Sequence variants of a minibinder against a YhcH/YjgK/YiaL family protein

The target was a YhcH/YjgK/YiaL family protein from Bacteroidales.

Target sequence: MVVDKFENLEKYASLNPLFAEAIKFLKTTDLNAQELGKIKLQGDDLVVNFSQTNPKTKEEAKLETHNRFIDIQIPLSGVEVMGYTPREDLPEAEYNADKDISFYHGLAESYIPVKPEMFVIFFPQDAHAPGVTPDGVKKVIVKVLV

Starting binder sequence: SVESLRDELDDYRYELAVLISDYEYGKREARARGINVPAELAYLKAMFERERGRQLGLIANVERLLAAAIRRAQ

Backbone model:
């Protein structure tokens, strides 16, 4: 897992072949002006999703993992608290290959307040419980093929 | 588009299944702890019914939009 200031995003470009293009998009686009929806930067291998979340408590937020994609997540309109647990600390869970997702019960081990000037990268070994907000937030999620 | 709405509907239905599974798990955990079980089960049920109601609303809305989109594509 990476949690850092948005200004440091380029420091992580070498972690995946598609990160350079993802980072270029994130740094050269007026993210707050974007309409909700998906933008395919490299077919299904690199997809940007602008969304509005619902209000959610820690108890309502589910721990999830992805096998095929890395998440770069940035809240845009306010603070989003995100749960984190190392995947190896969790029991085996059913994997939905069509959705590239597994869900886990219970609370995360750690909860990190993520501000709009920050980003988080979740790799397949990082279980995460996003979306903890009192009022919901507009956010961007970049899905990057492993 | 029709494809996009079908994907969204499938996502919402899967999330409903996860919500139900998590509720059943929560009930088993409450019974295993054995502390104030009736009160804990009542709390879990109230929370589940609110979340389920919200999710069913999302599903119904997308179903309506999908039906309209399918008619336009014909």
């Amino acid at each position: 897992m990476v949690v850092d200031k948005f200004e440091n995003l380029e420091k992580y470009a070498s972690l995946n072949p598609l990160f350079a293009e993802a980072i270029k998009f994130l740094k050269t686009t007026d993210l707050n002006a974007q309409e909700l929806g998906k933008i395919k930067l490299q077919g299904d291998d690199l997809v940007v999703n602008f969304s509005q979340t619902n209000p959610k408590t820690k108890e309502e937020a589910k721990l999830e993992t992805h096998n095929r994609f890395i998440d770069i997540q940035i809240p845009l309109s306010g603070v989003e608290v995100m749960g984190y647990t190392p995947r190896e600390d969790l029991p085996e869970a059913e994997y939905n290959a069509d959705k590239d997702i597994s869900f886990y019960h219970g609370l995360a081990e750690s909860y990190i307040p993520v501000k709009p000037e920050m980003f988080v990268i979740f790799f397949p070994q990082d279980a995460h419980a996003p979306g903890v907000t009192p009022d919901g937030v507009k956010k961007v999620i970049v899905k990057v093929l492993v | 588009s029709v494809e996009s709405l079908r994907d969204e509907l499938d996502d919402y239905r899967y999330e409903l299944a996860v919500l139900i599974s998590d509720y059943e798990y929560g009930k088993r955990e409450a019974r295993a702890r054995g502390i104030n079980v009736p009160a804990e089960l009542a709390y879990l049920k109230a929370m589940f019914e609110r979340e389920r109601g919200r999710q069913l609303g999302l599903i119904a809305n997308v179903e309506r939009l999908l039906a309209a989109a399918i008619r336009r594509a014909q």

All structures and binding effects described here were predicted by computation rather than measured.

Trial 1 made the replacement Y14F in the binder's first helix, and computed binding stayed level with the starting design, which remained the baseline. Y14 lay against target N96, K99 and F103, and phenylalanine kept these contacts while adding target I101. Binder D11 gained a salt bridge to target K38, and binder D22 lost its packing against target H105. The tyrosine hydroxyl appeared dispensable.

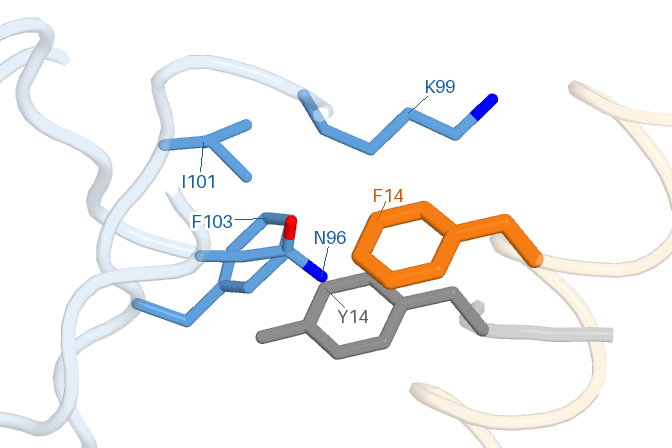
Y14F with target N96, K99, I101 and F103, showing the old side chain in gray, the new one in orange and the target residues in blue. The close-ups each come from a single predicted structure, whose polar contacts are dashed; the description keeps to bonds found in a majority of the models.

In trial 2, D11E on the first helix underperformed the baseline in silico. D11 had formed a salt bridge with target K99, whereas the variant could not be placed reliably on the target. Glutamate kept the charge, so its extra length may have been the problem.

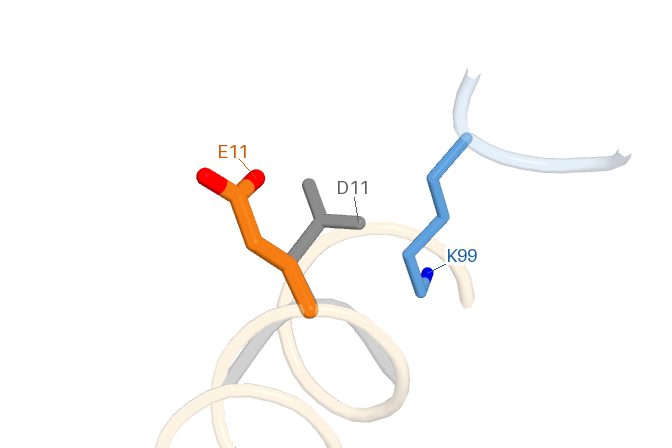
D11E near target K99, with the variant laid onto the baseline pose.

Trial 3 combined D10S and Y14F, with little change in predicted binding. At binder position 10, a salt bridge to target K99 became a hydrogen bond. The contact changes of trial 1 recurred, and target E60 lost its packing with binder E51 and its salt bridge with binder R54. Since Y14F alone had also been neutral, a small polar residue seemed an adequate substitute for D10. Neither replacement was kept.

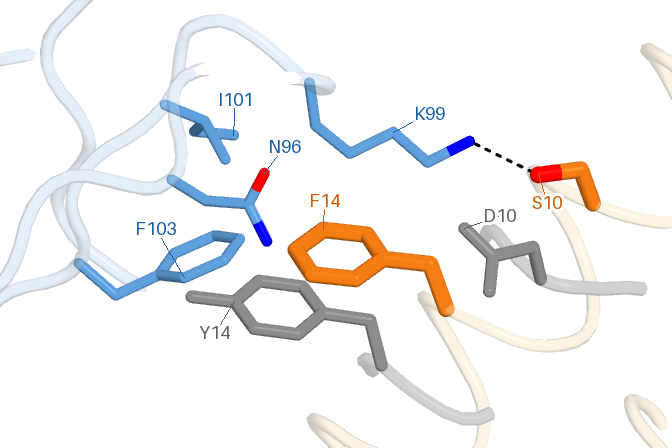
D10S and Y14F with target N96, K99, I101 and F103.

Trial 4 tested D11Q, and computed binding went down. The neutral amide could not reproduce the salt bridge to target K99, and no dependable binding pose emerged. Together with D11E, this suggested that the position needed a short acidic side chain.

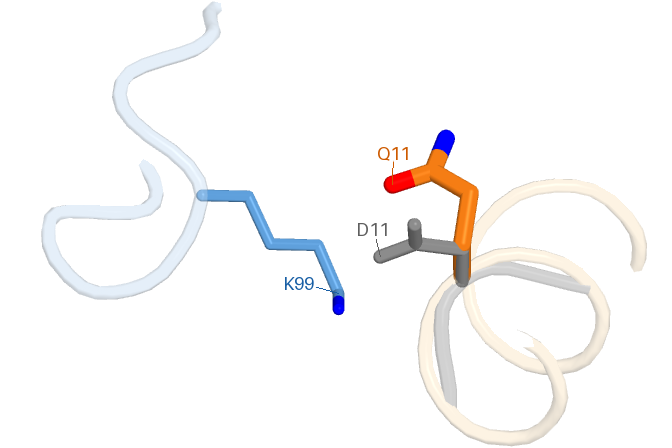
D11Q near target K99, with the variant laid onto the baseline pose.

D10E, in trial 5, gave a predicted loss. Aspartate had paired with target K99, but with glutamate the binder's placement became uncertain. Given that serine had been tolerated, size may have mattered more than charge at this position.

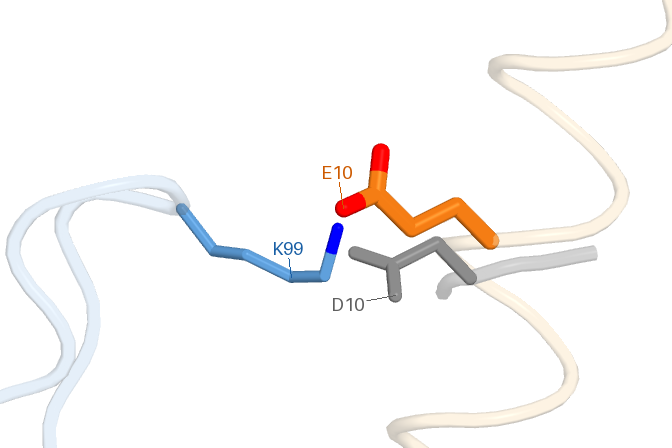
D10E beside target K99.

Trial 6 introduced Y25Q, farther along the first helix, and was predicted to destabilize the complex. The tyrosine had rested against H105 in a target loop, and the variant had no well-defined pose. A flexible amide was probably a poor substitute for a flat ring against histidine.

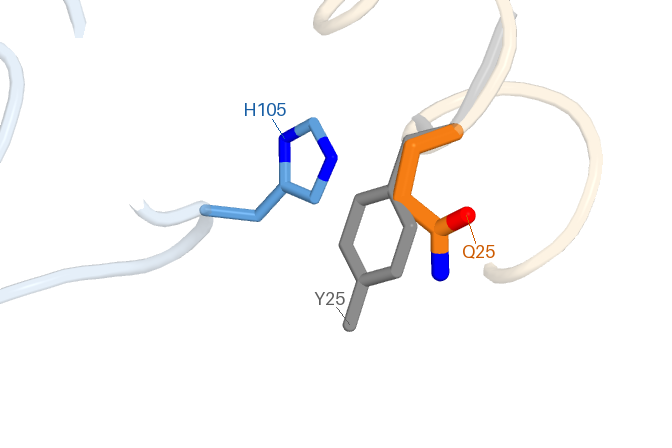
Y25Q near target H105, with the variant laid onto the baseline pose.

With Y14N in trial 7, the design underperformed in silico. Tyrosine had covered target N96, K99 and F103, while the asparagine variant gave no trustworthy arrangement of the complex. The contrast with Y14F pointed to the aromatic ring as the useful part of this residue.

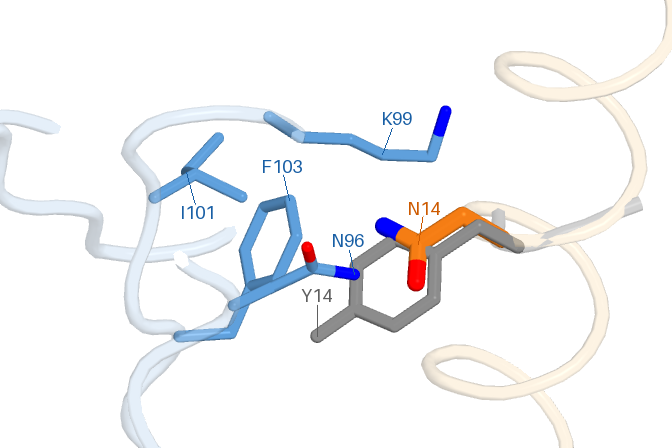
Y14N laid onto the baseline pose, with target N96, K99, I101 and F103.

Trial 8 made the replacement E8L in the first helix and produced a large predicted gain. Glutamate had made no consistent target contact, whereas leucine settled against target L36 and G37, and the binder's pose shifted. Target K38 now formed a backbone hydrogen bond with binder S4, a packing contact with binder D7 and a salt bridge with binder D11. Packing was lost between binder Y14 and target N96, and between binder D22 and target H105. Covering a nonpolar patch with leucine plausibly anchored this end of the helix. The variant became the baseline.

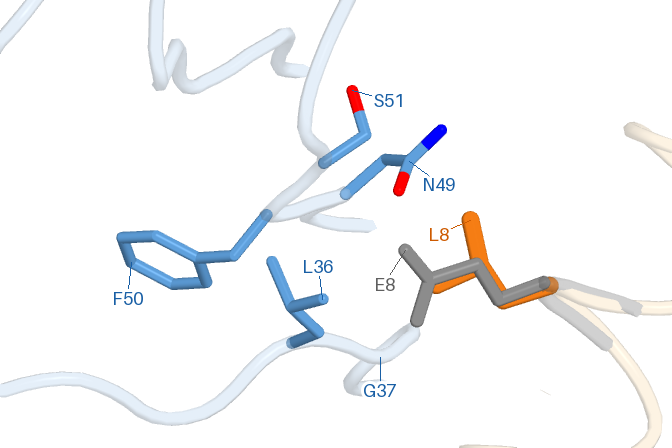
E8L with target L36, G37, N49, F50 and S51, the old binder laid onto the new pose.

In trial 9, L65Y on the second helix lowered computed binding. Leucine had only grazed target L36, and tyrosine made fuller contact. However, binder S4 traded its hydrogen bond to the target K38 backbone for packing against target G37 and K38. That exchange may have cost more than the larger ring supplied.

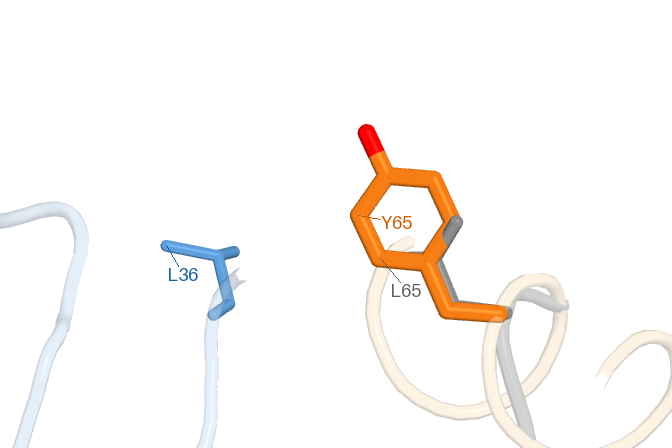
L65Y beside target L36.

Trial 10 paired Y43R and E51Q on the second helix and outperformed the baseline in silico. Y43 had scarcely reached target E59, whereas arginine formed a salt bridge with it. Q51 stayed against target E60 without the like-charge repulsion of E51, although binder R50 lost its salt bridge to that residue. Both replacements appeared to suit this acidic patch, but their contributions could not be separated. Both joined E8L in the baseline.

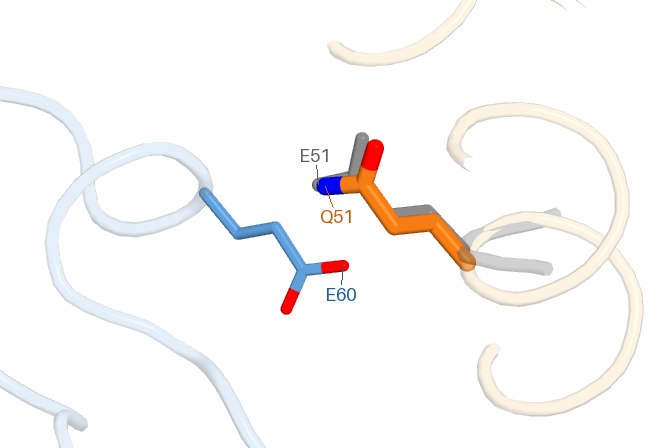
E51Q beside target E60.

S4W and Y12T were made together on the first helix in trial 11, and computed binding fell sharply. Tryptophan lay against target G37 but lacked serine's hydrogen bond to the target K38 backbone. Y12 had contacted target S51 and hydrogen-bonded to the target Q52 backbone, while threonine found no regular partner. Binder D7 and L8 also lost their packing, though binder Y14 regained contact with target N96 and binder D22 hydrogen-bonded to target H105. Added bulk at position 4, the missing ring at position 12, or both may have loosened this end of the helix.

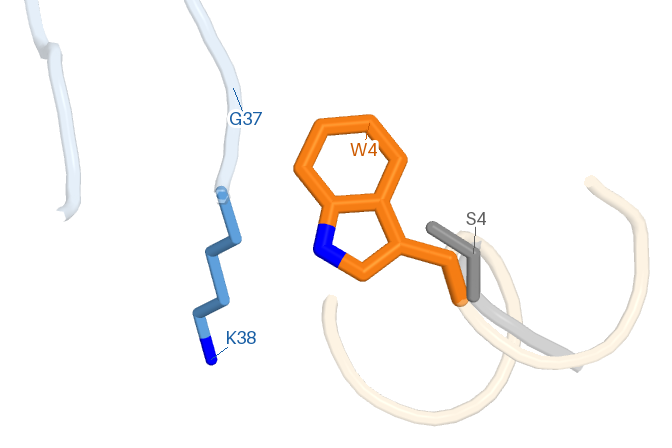
S4W with target G37 and K38, the old binder laid onto the new pose.

Trial 12, L65I, brought a predicted loss. Like leucine, isoleucine only brushed target L36. Elsewhere, binder L8 lost contact with target G37, and binder S4 leaned on target K38 instead of hydrogen-bonding to its backbone. Branching closer to the main chain may have disturbed the seating of the neighboring helix.

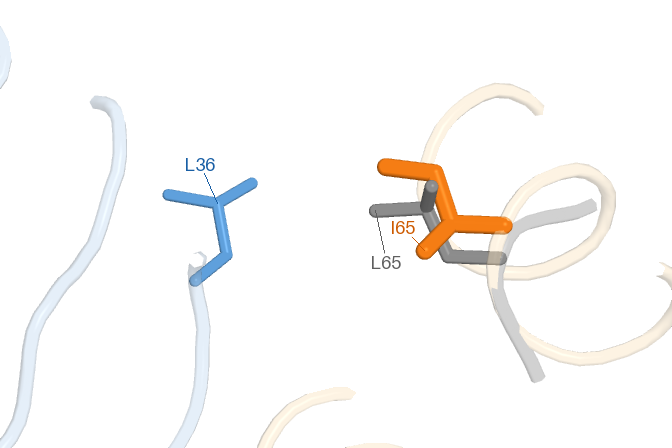
L65I beside target L36.

In trial 13, L58I on the second helix was predicted to destabilize the complex. Isoleucine retained leucine's contacts with target Q52 and N54 and added T53. Binder Y12, however, came away from target S51, and binder S4 again exchanged its hydrogen bond to target K38 for packing. The added local contact apparently did not offset these changes.

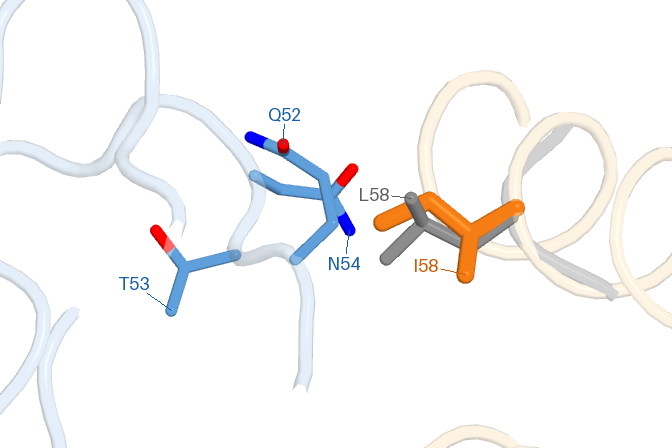
L58I with target Q52, T53 and N54.

Trial 14 combined V18E and L65H, which underperformed in silico. V18 had sat against target K62 and F103, and glutamate kept the F103 contact while forming a salt bridge with K62. Histidine gave up the light contact with target L36, and binder S4 swapped its hydrogen bond for packing against target G37 and K38. Partly burying a charge beside phenylalanine may have been costly, but position 65 had already proved sensitive, so the cause remained open.

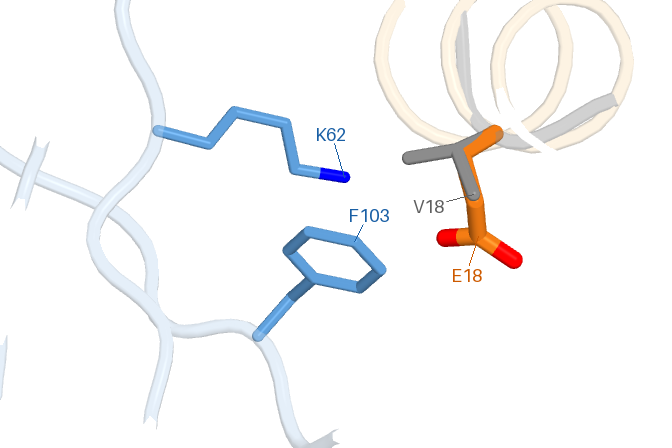
V18E with target K62 and F103.

With L5Y and D22E in trial 15, computed binding went down. Binder position 5 went from a marginal contact with target L36 to a hydrogen bond with target E35. E22 preserved the packing and salt bridge with target K62 and added a hydrogen bond to target H105. Meanwhile, binder L8 lost target G37 and binder Y12 lost target S51. The new polar contacts may have been worth less than that packing, though neither replacement was tested alone.

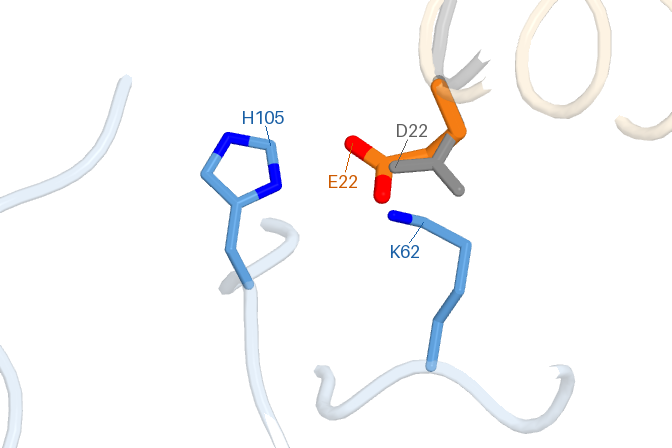
D22E with target K62 and H105.

Trial 16 tested D10W and gave a predicted loss. The salt bridge to target K99 dwindled to a glancing contact, and binder S4 rested against target G37 and K38 without its hydrogen bond. This fitted the earlier indication that position 10 preferred a small polar partner for the lysine.

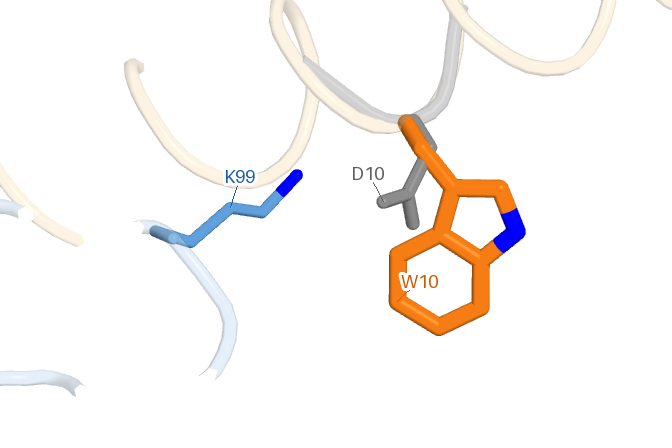
D10W beside target K99.

L8N, in trial 17, was predicted to destabilize the complex severely. Asparagine gave up leucine's contacts with target L36 and G37 and merely skimmed K38. Binder S4 and Y12 lost their hydrogen bonds to the target backbone, and Y12 also left target S51. A hydrogen bond from binder D22 to target H105 and a salt bridge from binder R54 to target E60 did not compensate. As with glutamate, a polar side chain seemed unable to hold this region in place.

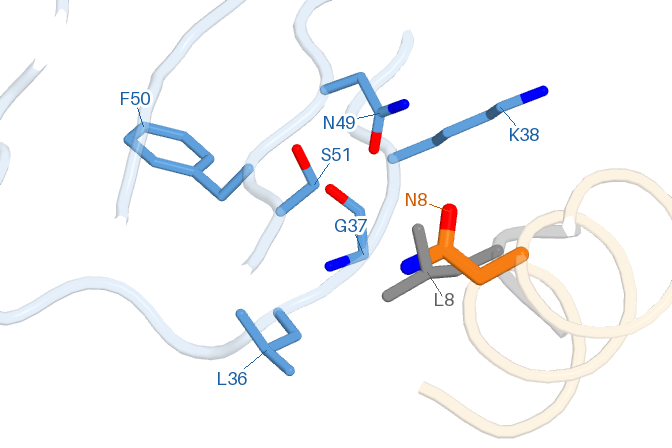
L8N with target L36, G37, K38, N49, F50 and S51.

Trial 18 made the replacement S4G, and computed binding went up. Serine's hydrogen bond to the target K38 backbone gave way to one directly between the two backbones, and binder L65 now made full contact with target L36. Although glycine usually weakens a helix, removing the side chain probably allowed a closer approach here. The replacement was kept.

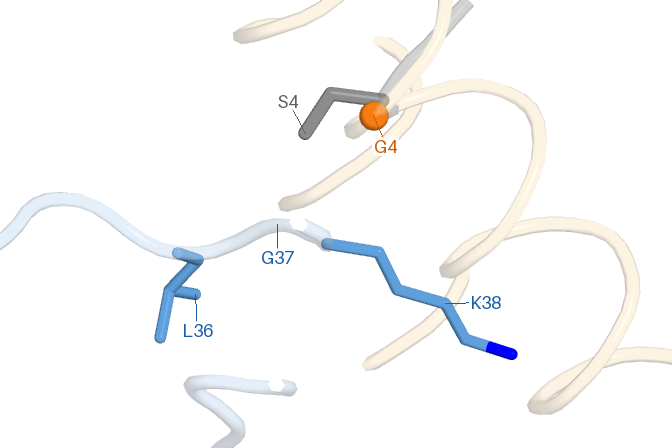
S4G with target L36, G37 and K38.

The best design overall carried S4G, E8L, Y43R and E51Q. It far outperformed the starting design in silico, and its interface was predicted with confidence.

Final binder sequence: SVEGLRDLLDDYRYELAVLISDYEYGKREARARGINVPAELARLKAMFERQRGRQLGLIANVERLLAAAIRRAQ

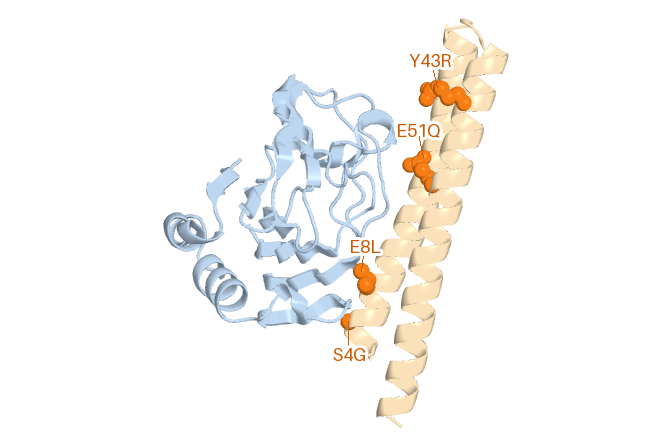
The final complex, with the target in pale blue, the binder in pale orange and the side chains that differ from the start as orange spheres.

The predictions favored a binder whose first helix fitted closely against target L36, G37 and K38, with a hydrophobic leucine at position 8 and glycine at position 4. Farther along, they favored a small polar residue at 10 for target K99, aspartate at 11 for target K38 and K99, and aromatic rings at 14 and 25 for target F103 and H105, respectively. Binder Y12, V18 and D22 also carried contacts and were best retained, though each was changed only alongside another replacement. On the second helix, the preferred residues were leucines at 58 and 65, with the combination of arginine at 43 and neutral glutamine at 51 facing target E59 and E60.

The predictions disfavored polar residues at binder position 8, longer side chains at 10 and 11, loss of the interface rings on the first helix, and reshaping of those two leucines. Variants that added a local contact while disturbing the hold of binder positions 4, 8 or 12 repeatedly showed lower computed binding.